Biochemist: What surface does this nanobody cover? The target is a BrnT family toxin from Pyrodictiaceae.

Target sequence: MAACWYSLRVSRHARERMEERRVSLDEVLEALENPVQLVYDEEKDVYLALGVNDVAVVYAARGRVVEIVTVMRRGEYEALVGRLRGRRYRVVY

Starting nanobody: DVQLQASGGGSVQAGGSLRLSCVASQNISDFFIIGWYRQVPGSQRERVALILDKIIKYAGSVEGRFTISRDNAKNSIYLQMNNLKPEDSAVYYCRARGRNIYWGQGTQVTVSS

Computed backbone of the complex, before any changes:
């Protein structure tokens, strides 16, 4: 069946952030494969995956598409998750 | 509940080949990352190969000798292992990442000199 597999897409915003932060695709894949923390933001329907390399990846999983929405460093991630504590979110791991 | 069943391990002399298979209890197309790991006693599991979309990655020690593939019709993930070396001896596990992380039971590969 053609088009049955998940596809990976990187949004324009995420590409810009990866260039700005010197984040490689390998670092994104590591965070997706082996997150040390995975948070689900129920309000925006996105996941925040923190990898071991101080890279956090925000992604959406809709249909058969995983879309990288943005990337950030650990400090930015921790600040964001701190703000989510007053909202609907779930720590998956 | 997702189950992954790995098979195809065995004993082989150095230079030989083996093909590992992993059958999932649900469509493997429902996972966005699939791969193979291996573990020798006393060590951490190490990644051998992974597929995400069009991206395929291998551990440096197996690149050029191992090939990961998938077959949606058979709901299976494969690892073709050629030119096997004694240092490839390990328990091999398939792994899938979807909403959660799922591990198969291991299959033993033993490569003798």

Structural biologist: It covers an acidic helix running from Leu25 to Glu33, the N-terminal loop around Trp5, and neighbouring strands bearing Leu8, Tyr59 and Val66. All structures and binding effects here are computed, not measured. Nanobody numbering is sequential, and each mutant is built on and compared with the reference, the best design so far.

Biochemist: Take I33F+I101V. The binder's Ile33 in CDR1 rests on target Leu32 and Glu33, and its Ile101 in CDR3 on target Tyr93. Is the predicted binding stronger or weaker?

Structural biologist: Neither; it is comparable, so the reference stays. Both new side chains keep those partners, suggesting some latitude in hydrophobic size.

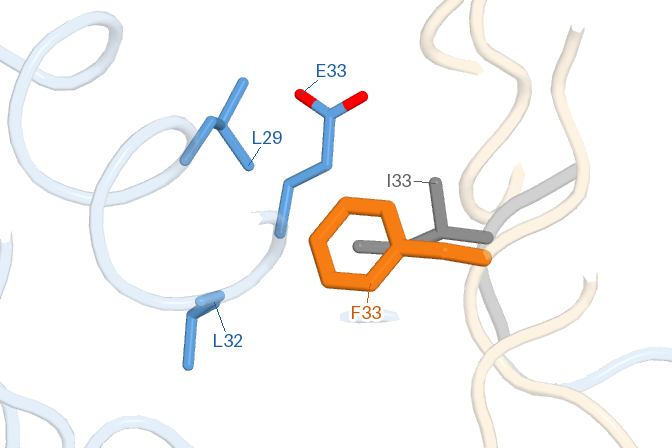
I33F beside target Leu29, Leu32 and Glu33, with the old side chain gray, the new one orange and target residues blue. These views use one predicted model apiece and draw its polar contacts as dashes; a bond that most other predictions lack is treated as absent in the text.

Biochemist: I33S+L50V also changes CDR2's Leu50, which only grazes target Glu33. How would you classify the modelled effect on binding?

Structural biologist: Decreased. Ser33 hydrogen-bonds to target Glu33 but leaves Leu32, while Val50 remains marginal. The binder's framework Tyr37 and Arg47 lose their bonds to Glu33, probably a poor trade.

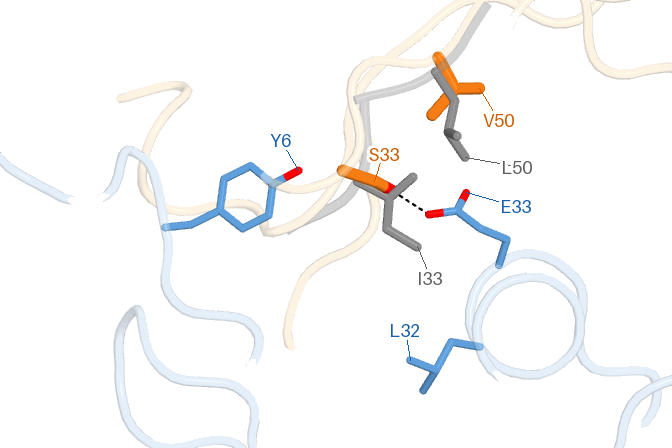
I33S+L50V with target Tyr6, Leu32 and Glu33.

Biochemist: And I33H+L50Y, at the same positions by the target helix: a predicted gain or loss?

Structural biologist: Seemingly a large loss, with no reliable binding pose. Histidine's polarity or tyrosine's bulk could be responsible.

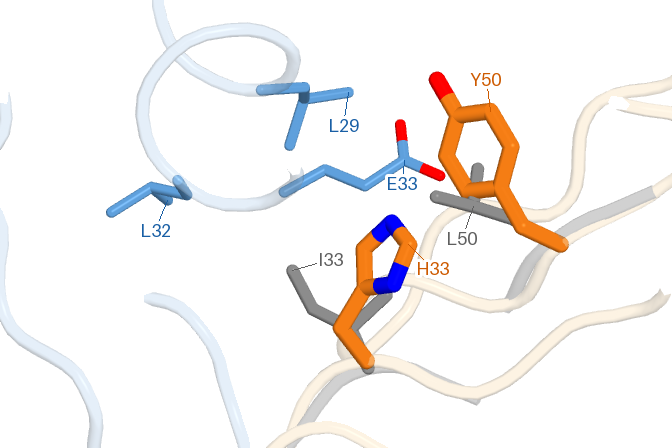
I33H+L50Y overlaid on the reference pose, with target Leu29, Leu32 and Glu33.

Biochemist: In CDR1, Ser29 touches target Cys4 and Trp5, with a backbone hydrogen bond to Arg64, while Phe32 sits against target Tyr6, Tyr59 and Val66. Would S29D+F32A be expected to bind more strongly or weakly?

Structural biologist: Far more weakly, and its placement is uncertain. Alanine presumably leaves that hydrophobic patch unfilled, though the added charge may also hurt.

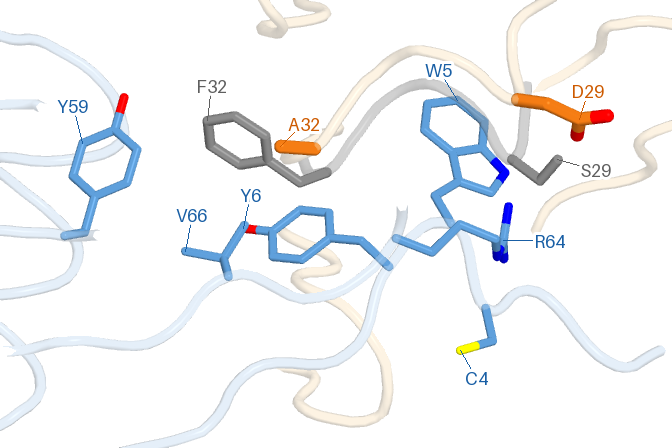
S29D+F32A with target Cys4, Trp5, Tyr6, Tyr59, Arg64 and Val66.

Biochemist: CDR3's Arg95 lies against target Glu33, hydrogen-bonding to its backbone and to Asn34. Does R95D increase or decrease computed binding?

Structural biologist: It decreases it greatly, leaving no dependable pose. Aspartate is short, cannot donate those bonds and would probably be repelled by the acidic helix.

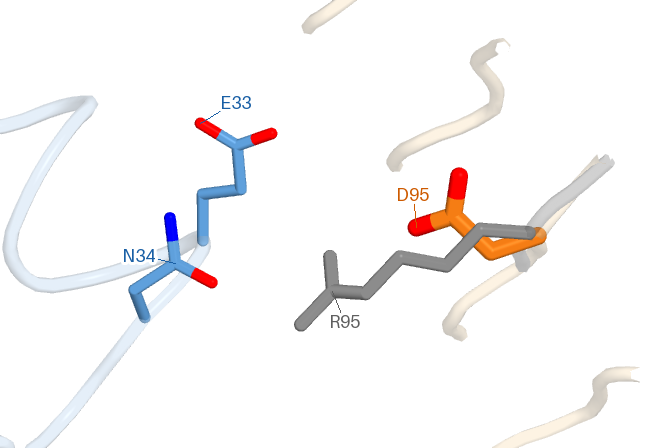
R95D overlaid on the reference pose, with target Glu33 and Asn34.

Biochemist: D30Y+F32I replaces CDR1's Asp30, salt-bridged to target Arg64, and the ring on the Tyr6 patch. Gain or loss in the predictions?

Structural biologist: Seemingly a loss. Ile32 keeps the ring's partners, but Tyr30 merely brushes target Tyr6. The salt bridge and binder Ser29's backbone bond both disappear, so releasing Arg64 may contribute.

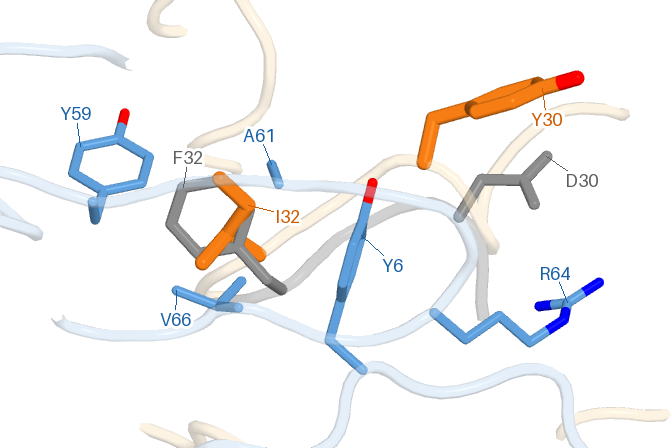
D30Y+F32I with target Tyr6, Tyr59, Arg64 and Val66.

Biochemist: CDR2's Lys57 forms a salt bridge with target Asp26. Is K57F a stronger or weaker binder in the model?

Structural biologist: Much weaker, with no trustworthy pose. A phenyl ring cannot pair with a carboxylate, so that charge interaction probably matters.

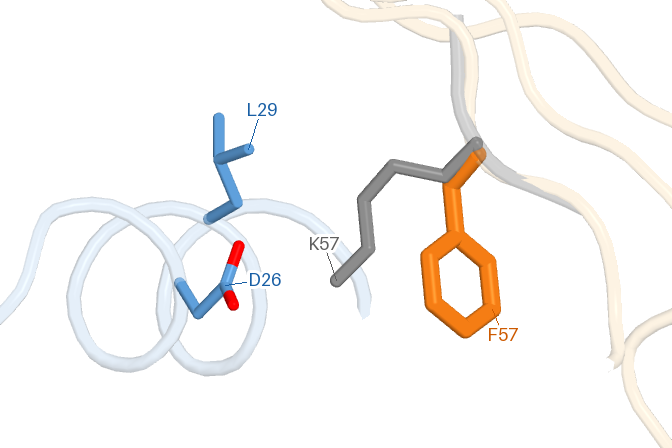
K57F overlaid on the reference pose, with target Asp26 and Leu29.

Biochemist: I33G+L52D removes the binder side chain on target Leu32 and Glu33, and changes CDR2's Leu52, which meets target Leu8. Classify the predicted effect.

Structural biologist: Binding is sharply decreased, and no convincing complex emerges. Glycine offers little packing and aspartate would put charge against leucine; either could be costly.

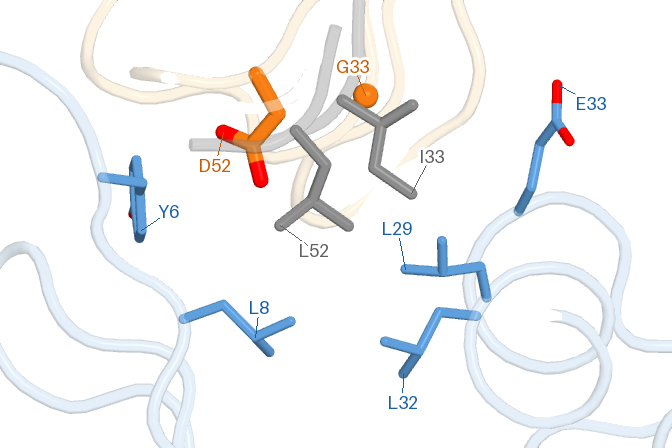
I33G+L52D overlaid on the reference pose, with target Leu8, Leu32 and Glu33.

Biochemist: F32V+L52I keeps the binder hydrophobic opposite the target's Tyr6 patch and Leu8. Is that an expected gain or loss?

Structural biologist: Seemingly a heavy loss, without a settled pose. Both replacements branch near the backbone and valine is small, so shape may matter as well as hydrophobicity.

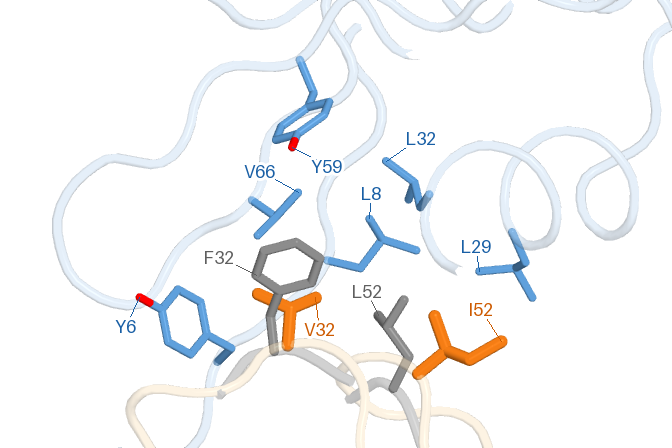
F32V+L52I overlaid on the reference pose, with target Tyr6, Leu8, Tyr59 and Val66.

Biochemist: CDR3's Arg97 hydrogen-bonds to target Tyr59 and the backbone of Leu32. With R97F, is modelled binding stronger or weaker?

Structural biologist: About the same, so the reference holds. Phe97 hardly reaches target Leu32. Binder Arg47 loses its bridge to target Glu30 and Arg95 its bond to Asn34, while binder Phe32 gains target Ala61. The contacts don't explain why so little changes.

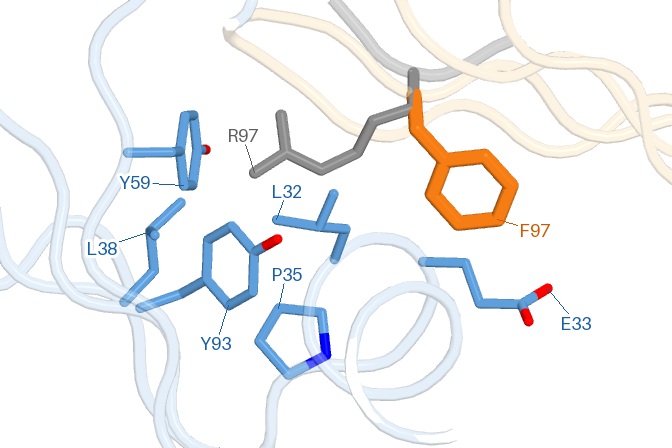
R97F with target Leu32, Pro35, Leu38, Tyr59 and Tyr93.

Biochemist: F32N+I33P alters the adjacent binder residues on the target's Tyr6 patch and helix. Is computed binding increased, decreased or unchanged?

Structural biologist: Greatly decreased, with the pose undetermined. Asparagine is polar for that patch, and proline may distort CDR1.

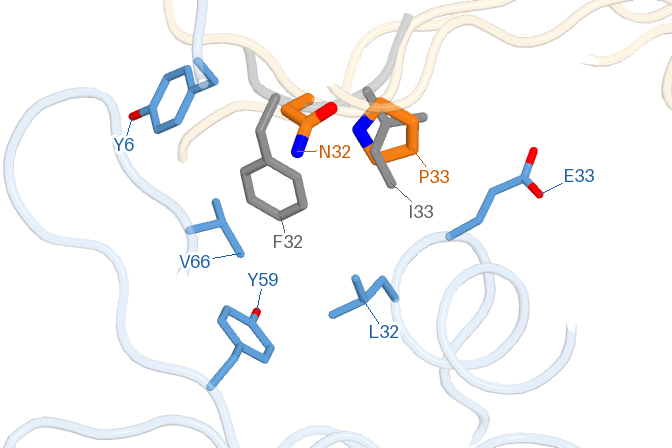
F32N+I33P overlaid on the reference pose, with target Tyr6, Leu32, Glu33, Tyr59 and Val66.

Biochemist: What about F32M alone, replacing the ring against target Tyr6, Tyr59 and Val66? A predicted gain or loss?

Structural biologist: Seemingly a loss. Met32 keeps target Tyr59 and Val66 but misses Tyr6. This isolates the position and suggests a flat ring fits better than a flexible chain.

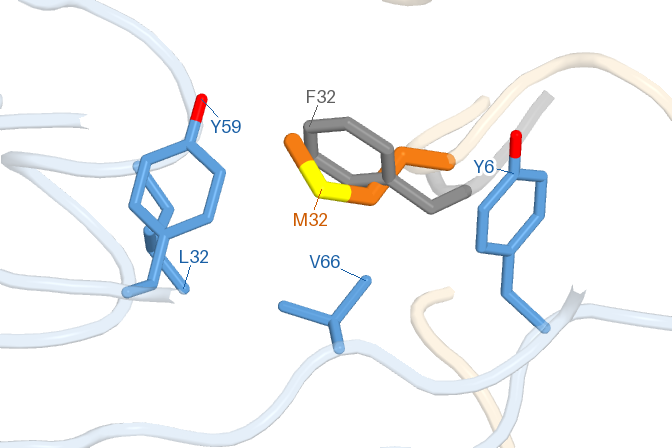
F32M with target Tyr6, Leu32, Tyr59 and Val66.

Biochemist: S29W+I101M changes the binder's serine by target Cys4 and Trp5, and its isoleucine on target Tyr93. Do you expect a stronger or weaker binder?

Structural biologist: Stronger, by prediction, and it becomes the reference. Trp29 trades target Cys4 for Ala3, keeping Trp5 and the backbone bond to Arg64. Met101 reaches target Pro35 as well as Tyr93. Broader hydrophobic coverage may explain it, but neither mutation can be credited alone.

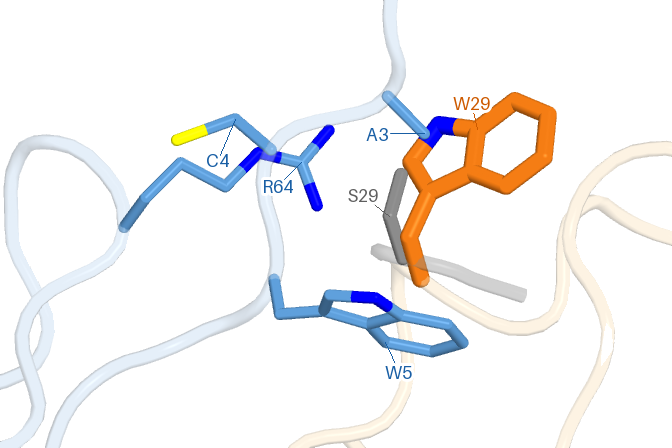
S29W with target Ala3, Cys4, Trp5 and Arg64.

Biochemist: W29M+N100G replaces that tryptophan on target Ala3 and Trp5, plus CDR3's Asn100, which skims target Val92. How do you classify the modelled effect?

Structural biologist: Binding is increased, so both mutations carry forward. Met29 retains those contacts and now also leans on target Arg64, while Gly100 has no persistent partner. Methionine may fit more easily, or glycine may relax CDR3.

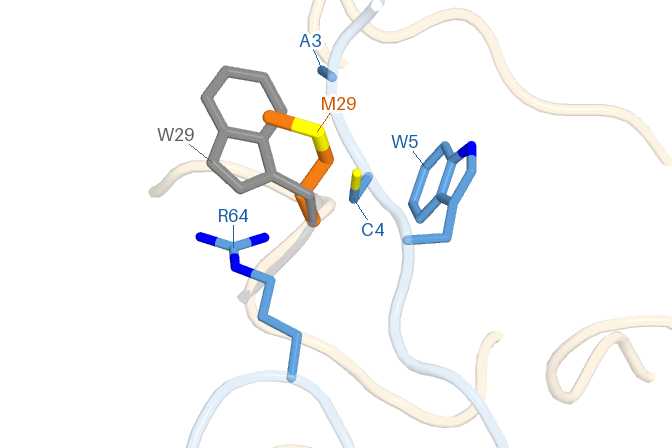
W29M with target Ala3, Cys4, Trp5 and Arg64.

Biochemist: CDR1's Ile34 has no consistent contact with the target. Is I34V a gain or loss in the predictions?

Structural biologist: Seemingly a gain, giving a new reference. Val34 makes no lasting contact either, so the interface offers no explanation. It might subtly change how the loop sits.

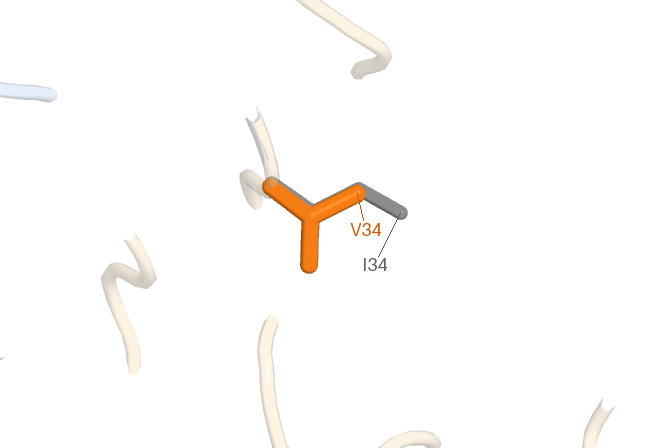
I34V, with no target residue close enough to be drawn.

Biochemist: F32R+K57R changes the binder's ring on the Tyr6 patch and its lysine, which now touches target Leu29 as well as Asp26. Is predicted binding stronger or weaker?

Structural biologist: Far weaker, with no credible pose, so the reference stands. Arg57 preserves the charge, making Arg32, on a hydrophobic patch near target Arg64, the likelier cause, though neither is isolated.

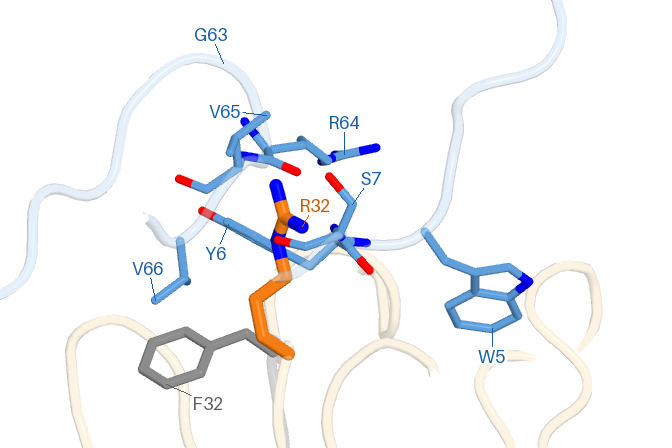
F32R in the mutant overlaid on the reference pose, with target Trp5, Tyr6, Arg64 and Val66.

Biochemist: Which design is best overall?

Structural biologist: The one carrying S29M+I34V+N100G+I101M. It is predicted to bind far better than the start, with a confidently modelled interface.

Final nanobody: DVQLQASGGGSVQAGGSLRLSCVASQNIMDFFIVGWYRQVPGSQRERVALILDKIIKYAGSVEGRFTISRDNAKNSIYLQMNNLKPEDSAVYYCRARGRGMYWGQGTQVTVSS

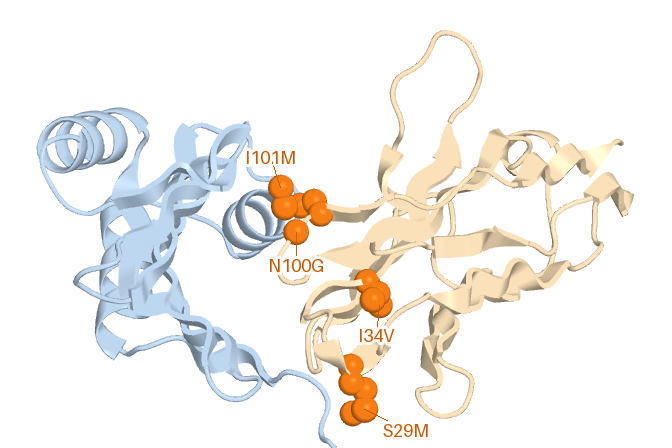
The final complex, with the target pale blue, the binder pale orange and side chains that differ from the start as orange spheres.

Biochemist: So what does this target want from a binder?

Structural biologist: The predictions favor positive charge facing the acidic helix: binder Lys57 at target Asp26, and Arg95 at Glu33 and Asn34. Binder Arg47 and Tyr37 also engage Glu33, though neither is mutated here. Binder Arg97, by contrast, can give way to phenylalanine.

They also favor Phe32 on the target's Tyr6, Tyr59 and Val66, since every mutant replacing it fares worse. Paired mutations more tentatively support a sizeable hydrophobe at binder position 33, Leu52 against target Leu8, and Asp30 opposite target Arg64.

The predicted gains come with methionines at binder positions 29 and 101, covering the target's N-terminal loop and its Pro35 and Tyr93, and with the smaller Val34 and Gly100 away from direct contact. Avoid acid at binder position 95, losing the charge at 57, and small or polar side chains at 32 and 33.